Replacements in a minibinder against a Bacillales XRE-family helix-turn-helix domain

The starting design was a 90-residue helical minibinder that lay with its first and fifth helices against a largely hydrophobic face of the target, the XRE-family helix-turn-helix domain of a DNA-binding transcriptional regulator from Bacillales. All structures and effects on binding described here were computed, not measured.

Target sequence: MKDNEKLTFGKLIGRLRRSKQLSQEELAYRSNIHTKTLSDIERDVYYPGVEIFVRIAKKLDISPIELFLLIKEKGILADMEKGTNDDHD

Starting design: MKKKLSEEEKDLVAELIKFMFIMVARNPDVLESLEEIGKILPKAGKKLRISIREFSKKKGNAKEIAEQLKGSMDEETLLAILNYFREAAR

Predicted complex (target, then binder):
């Protein structure tokens, strides 16, 4: 759903996870990460490292390059570049 | 026969490098995961680790550093980065 609210990295991951009908616990287990780690990622607390990003993409049945292109096309990469999705200090 | 990267593919790799830097810059604890990338991308991993350490010292922005890295890497290294993201799980 898009209501002029800006889609973030974490929100996109959560949306994709839910579209696959996976709980955070299930995706975290499949990705070999703690559930807290996935929860923090989906809440935009911090970004995953590259390897974790790749594992999450694969367990969502999306190639890492396709997920990256989606991040770019949704304007999320541009927002990440500006410091943060919300520019925290 | 060695494939040359198109300009579009080189631009995509620059964006991928920027993406990797942004992830590290916003979460310093992920620097340790770059050693894992070095095992997967041996030529690219070393340059990426060095550049990220220098980025942390200089506090430059990810876009500028990614463009510098794109210009400093040979096409085999750029292709390796691109292929790391292109490989689907089997």
């Amino acid at each position: 759903m898009k209501d002029n609210e800006k889609l973030t990295f974490g929100k996109l991951i959560g949306r994709l996870r839910r579209s696959k009908q996976l709980s955070q616990e299930e995706l975290a287990y499949r990705s070999n990460i703690h559930t807290k780690t996935l929860s923090d990622i989906e809440r935009d607390v911090y970004y995953p490292g590259v390897e974790i990003f790749v594992r999450i993409a694969k367990k969502l049945d999306i190639s890492p390059i396709e997920l990256f292109l989606l991040i770019k096309e949704k304007g999320i990469l541009a927002d990440m570049e500006k410091g943060t999705n919300d520019d925290h200090d | 026969m060695k494939k040359k990267l198109s300009e579009e593919e080189k631009d995509l790799v620059a964006e991928l490098i920027k993406f990797m830097f942004i992830m590290v810059a916003r979460n310093p604890d992920v620097l340790e995961s770059l050693e894992e990338i070095g095992k997967i991308l041996p030529k690219a991993g070393k340059k990426l680790r060095i550049s990220i350490r220098e980025f942390s010292k200089k506090k430059g922005n990810a876009k500028e550093i990614a463009e510098q890295l794109k210009g400093s890497m040979d096409e085999e290294t750029l292709l390796a980065i691109l292929n790391y993201f292109r490989e689907a799980a089997r």

Binder Phe19 sat among target Phe9, Phe53, Phe68, Ile71, Leu77 and Met80. Binder Leu12 and Leu16 covered target Ile65 and Phe68, while binder Ile22, Met23 and Arg26 gathered around target Tyr47. From the fifth helix, Phe85 touched target Val50, Phe53, Pro64 and Ile65. Each mutant was built from and compared with the reference, the best design up to that point, and all replacements were in the binder.

The mutant Met23Gly, Tyr84Trp, Ala89Val was a poorer predicted binder than the starting design. Glycine gave up the packing of Met23 on target Tyr47 and Val50. Trp84 touched the same target valines as tyrosine, and Val89 gained contact with target Lys58, Ser63 and Pro64, which apparently did not make up for the missing side chain.

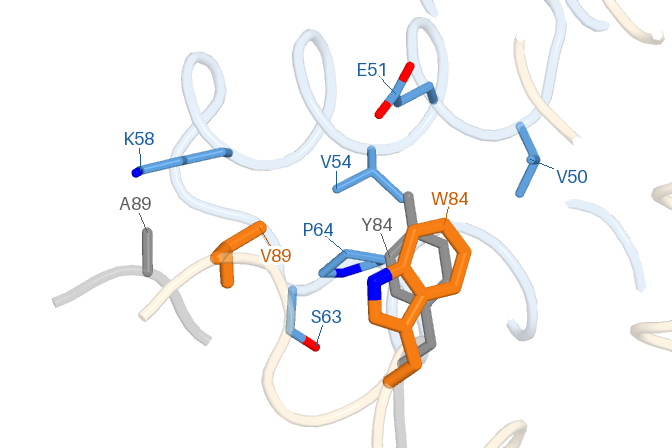
Tyr84Trp and Ala89Val near target Val50, Val54, Lys58, Ser63 and Pro64, with old side chains in gray, new ones in orange and target residues in blue. Throughout, dashed lines are the polar contacts of just the one model drawn; a bond that most other predictions lack is treated as absent in the text.

Tyr84Arg, Phe85Leu and Arg86Met together were predicted to be severely deleterious. The mutant could not be placed reliably on the target. Two aromatic rings had been removed from the patch around target Val50, Phe53 and Val54, a plausible cause, although no single replacement could be blamed.

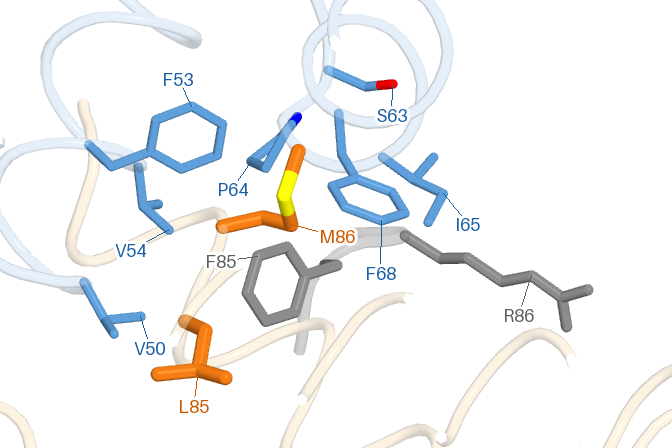
Phe85Leu and Arg86Met, with the mutant laid onto the earlier design's pose, near target Val50, Phe53, Pro64 and Ile65.

The combination Leu12Tyr, Met20Ile, Ile22Ala was computed to be highly unfavorable, and its binding mode was likewise uncertain. The original residues had covered target Ile65 and Phe68 (Leu12), Val50 (Met20), and Tyr47, Met80 and Glu81 (Ile22). Reshaping them all at once probably spoiled the fit of the first helix.

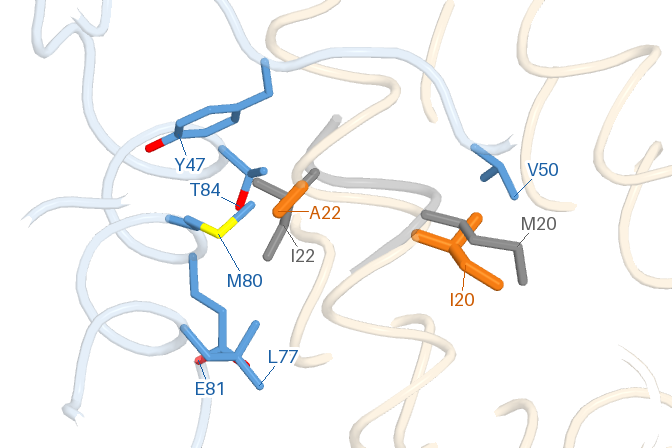
Ile22Ala and Met20Ile beside target Tyr47, Val50, Met80 and Glu81.

Lys3Pro, Lys39Arg and Asn61Thr gave a better predicted binder, which became the reference. None of the old residues had touched the target consistently, and neither did Pro3. Arg39, however, formed a salt bridge with target Glu51, and Thr61 rested on target Asn85. Binder Arg26 also left target Gly83 to pair with target Asp87. The added charge pairing may have supplied the gain.

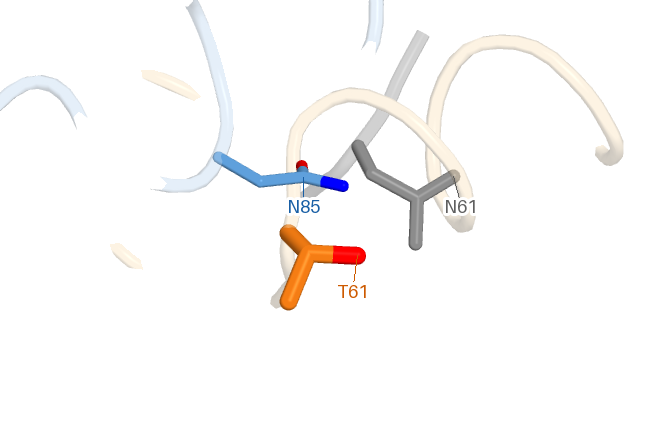
Asn61Thr next to target Asn85.

The mutant Glu36Ile, Thr61Gln, Glu87Asp was predicted to be harmful. Although close to the like charge of target Glu51, Glu36 had hydrogen-bonded to the backbone of target Val50 and Glu51, which an isoleucine side chain cannot do. Gln61 lost target Asn85, and the shorter Asp87 no longer reached target Lys58 and Pro64.

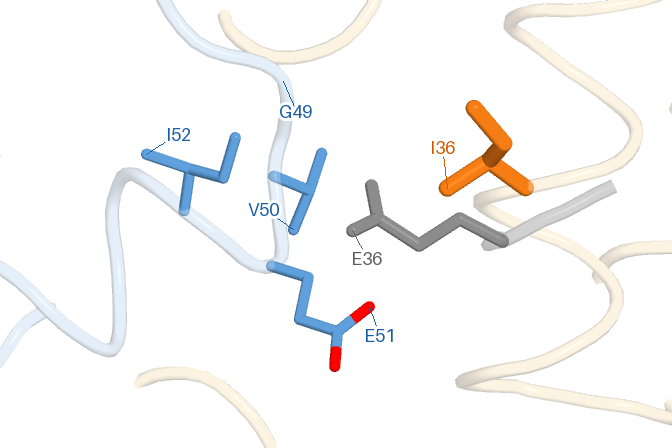
Glu36Ile beside target Gly49, Val50, Glu51 and Ile52.

Met23Leu, Lys63Met and Ala88Gly were jointly predicted to be neutral, and the reference was retained. Leu23 kept target Val50 and Phe53 while trading Pro48 and Gly49 for Tyr47. Met63 lay against target Glu81 as lysine had, and Gly88 only grazed the target, so the interface changed little overall.

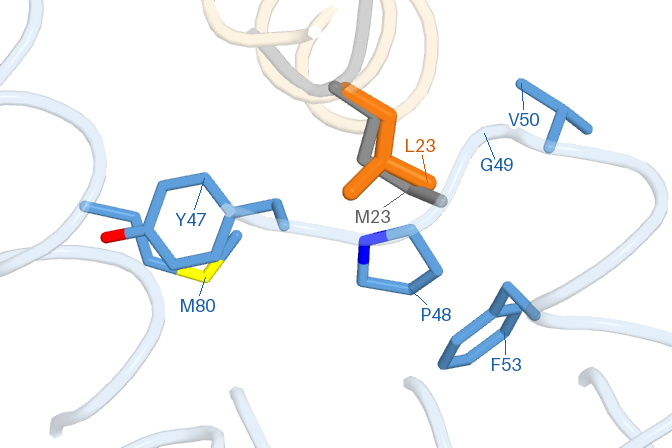
Met23Leu among target Tyr47, Pro48, Gly49, Val50 and Phe53.

Introducing Met23Arg, Glu36Trp and Ala62Val was computed to be unfavorable. Arg23 hydrogen-bonded to the backbone of target Tyr47 but abandoned target Val50 and Phe53, suggesting that a charged group suited this nonpolar site poorly. Trp36 packed on target Val50 and Glu51 without the former hydrogen bonds, and Val62 touched target Thr84 as alanine had.

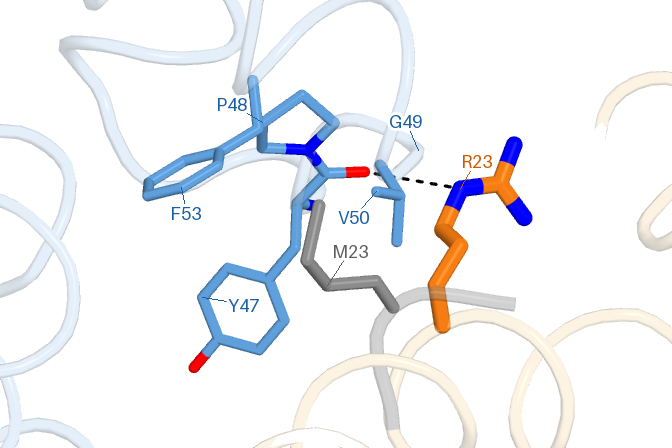
Met23Arg near target Tyr47, Pro48, Gly49, Val50 and Phe53.

Leu12Met, Leu16Trp and Glu87Tyr made a much poorer predicted binder. Both leucines had rested on target Ile65 and Phe68. Met12 merely brushed target Phe68 and Leu69, while the bulky Trp16 reached target Val50 and Phe53 at the expense of Ile65. Tyr87 lost target Lys58 and Pro64. Added bulk may have shifted the helix, since more distant contacts also disappeared.

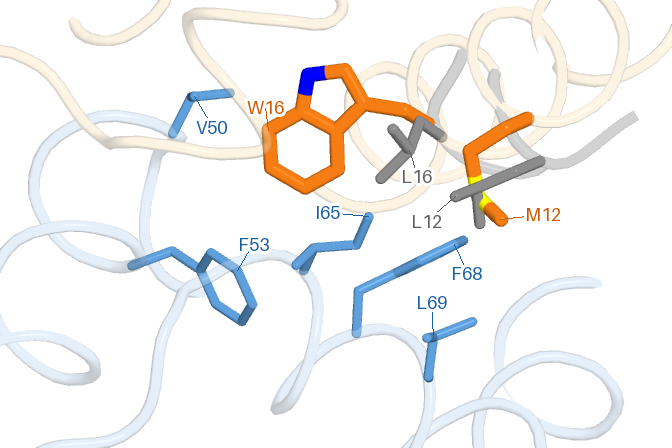
Leu16Trp and Leu12Met near target Val50, Phe53, Ile65, Phe68 and Leu69.

The mutant Met23Leu, Asn27Ser, Lys63Met was predicted to be strongly beneficial and became the reference. Leu23 added target Tyr47 to the contacts methionine had made with Pro48, Gly49, Val50 and Phe53. Ser27 gave up the hydrogen bond from Asn27 to the target Tyr47 backbone, which instead bonded to the backbone of binder Arg26. Met63 kept target Glu81 and gained packing and a backbone hydrogen bond with target Asn85. Leu23 and Met63 had been computed as neutral alongside Gly88, so either the smaller Ser27 let this region settle or Gly88 had masked their benefit.

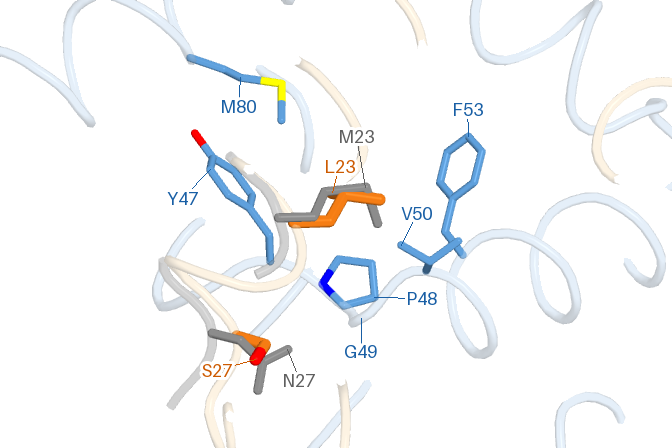
Met23Leu and Asn27Ser beside target Tyr47, Pro48, Gly49, Val50 and Phe53.

Ala25Lys, Arg26Gly and Ala88Gly were predicted to be very damaging. Lys25 newly touched target Thr84, but Gly26, though it kept the backbone hydrogen bond, lost the packing of arginine on target Tyr47 and Thr84. Gly88 weakened the contact with target Lys58 and Pro64. The glycines may also have destabilized their helices.

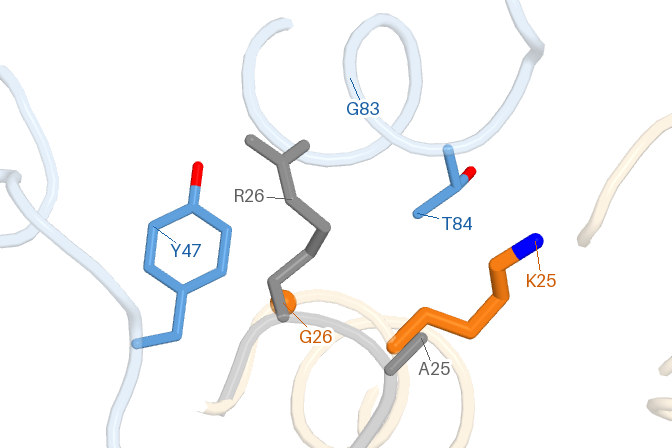
Arg26Gly and Ala25Lys near target Tyr47, Gly83 and Thr84.

A much poorer predicted binder resulted from Lys10Val, Ala25Lys and Gly60Lys. Positions 10 and 60 made no lasting target contact before or after. Lys25 again reached target Thr84, while binder Ala62 lost target Thr84 and Asn85. The lysine may have displaced Ala62, but it was never tested alone.

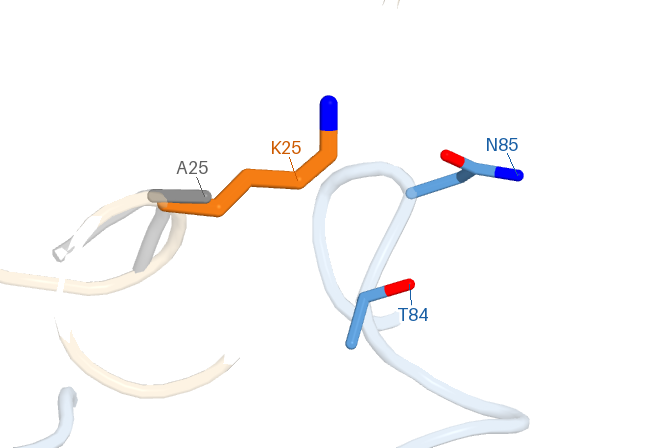
Ala25Lys next to target Thr84 and Asn85.

The set Ile40Val, Met63Leu, Ala89Gly was predicted to be deleterious. Val40 fell short of target Glu51, and Gly89 lost target Ser63. Leu63 only skimmed target Glu81 and lost both packing and hydrogen bonding with target Asn85. Shorter side chains evidently thinned the rim of the interface.

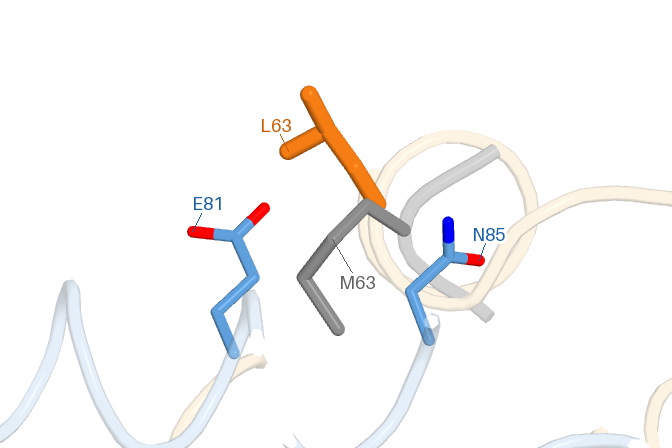
Met63Leu near target Glu81 and Asn85.

Ser27Gly, Ser33Leu and Ala89Leu were computed to be highly unfavorable. The light contacts of the serines around target Gly49 vanished, as did that of Ala89 with target Ser63. Binder Arg26 also lost its packing and backbone bond with target Tyr47, perhaps because the adjacent glycine loosened the loop.

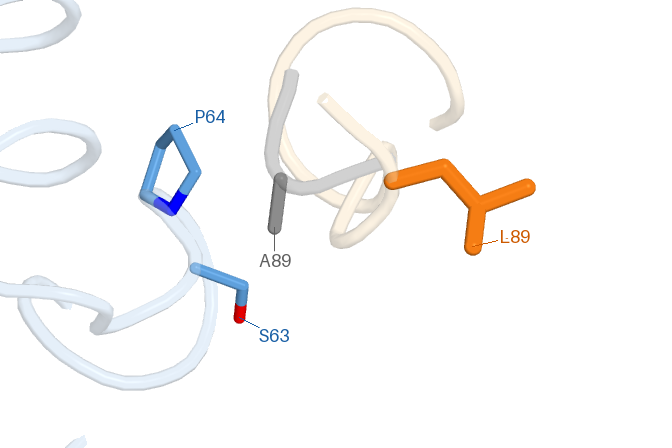
Ala89Leu beside target Ser63 and Pro64.

The mutant Ser27Glu, Pro28Leu, Glu36His was predicted to be very harmful. Glu27 made no stable contact, Leu28 lost the packing of proline on target Tyr46, and His36 scarcely touched target Glu51. Binder Leu23 and Arg26 lost contacts with target Tyr47, so disturbance of the loop probably outweighed any relief of charge repulsion.

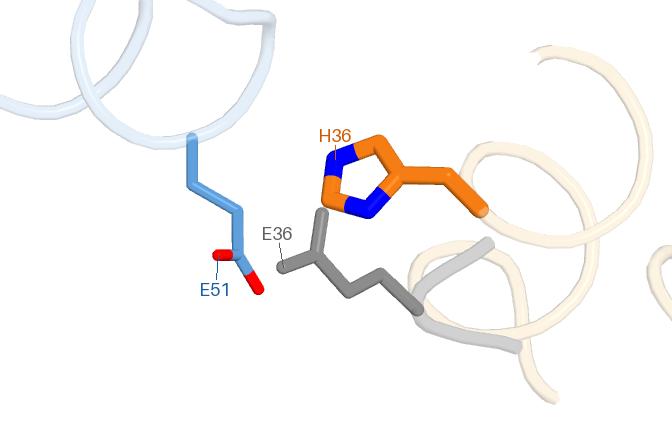
Glu36His near target Glu51, with the old binder laid onto the new pose.

Arg26Lys, Ser33Tyr and Phe55Ile also gave a far poorer predicted binder. Lys26 still touched target Tyr47 and hydrogen-bonded to the target Gly83 backbone, but lost the backbone bond to Tyr47 and the packing on Thr84. Tyr33 pressed more closely on target Gly49, and Ile55 lost a faint contact with target Thr84. Preserving the charge at position 26 was not enough in this combination.

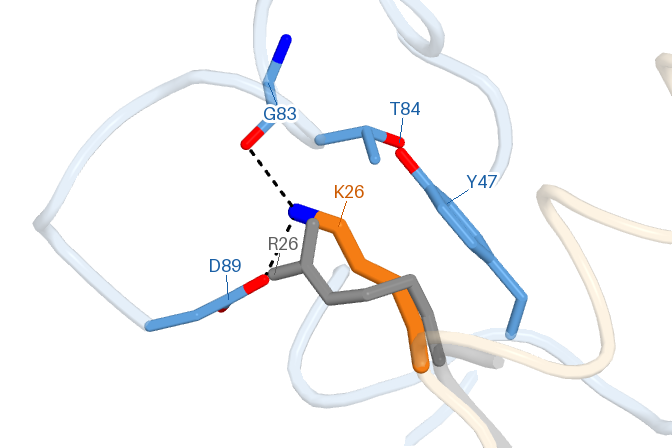
Arg26Lys near target Tyr47, Gly83, Thr84 and Asp89.

Leu23Ile, Ser27Thr and Tyr84Val were predicted to be severely damaging. Ile23 kept target Tyr47 and Val50 but lost Pro48, Gly49 and Phe53, suggesting that its β-branched shape fitted less well. Thr27 gained a hydrogen bond to the target Gly49 backbone, while Val84 only grazed target Val54, on which tyrosine had packed.

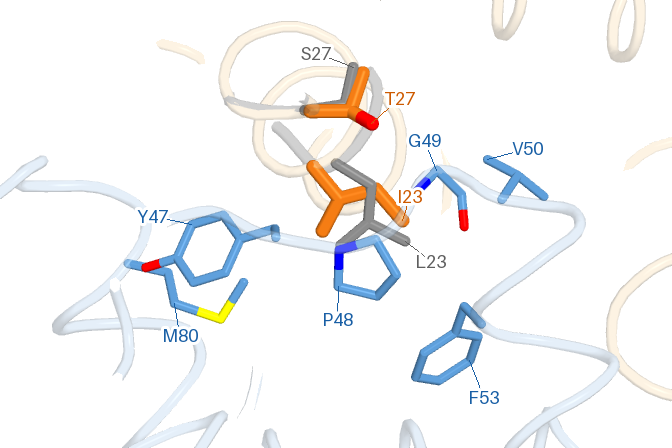
Leu23Ile and Ser27Thr beside target Tyr47, Pro48, Gly49, Val50 and Phe53.

The best design overall carried Lys3Pro, Met23Leu, Asn27Ser, Lys39Arg, Asn61Thr and Lys63Met. It was a far better predicted binder than the starting design, with a confidently modelled interface, although Arg39 and Thr61 were no longer among its contacts.

Final design: MKPKLSEEEKDLVAELIKFMFILVARSPDVLESLEEIGRILPKAGKKLRISIREFSKKKGTAMEIAEQLKGSMDEETLLAILNYFREAAR

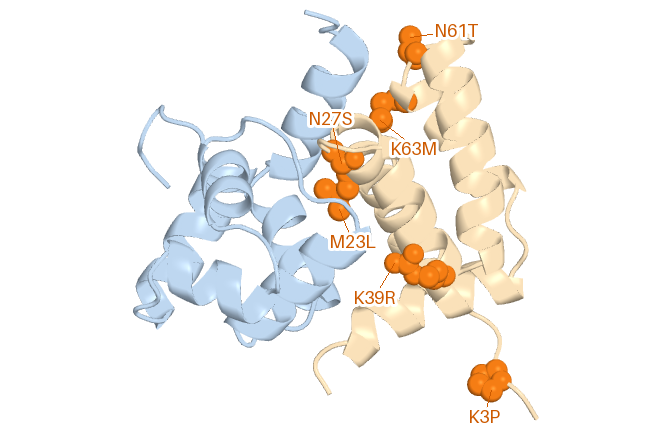
The final complex, with the target in pale blue, the binder in pale orange and side chains that differ from the start as orange spheres.

Because replacements came in groups, preferences at single positions remained inferences. The predictions favored a close-fitting nonpolar core: binder Phe19 in the target's aromatic pocket, Leu12 and Leu16 on target Ile65 and Phe68, Ile22 and Leu23 along target Tyr47, and aromatic rings at positions 84 and 85 on the patch around target Val50 and Val54. Around this core, they favored Arg26, a small Ser27 and Pro28 against the target loop from Tyr46 to Gly49, Ala62 and a long Met63 against target Thr84 and Asn85, and alanines at positions 88 and 89. They disfavored mutants with glycine, charge or β-branching at position 23, added bulk at 12 and 16, lysine at 25, shortened rim side chains, or changes that pulled binder Phe19 away from target Phe9.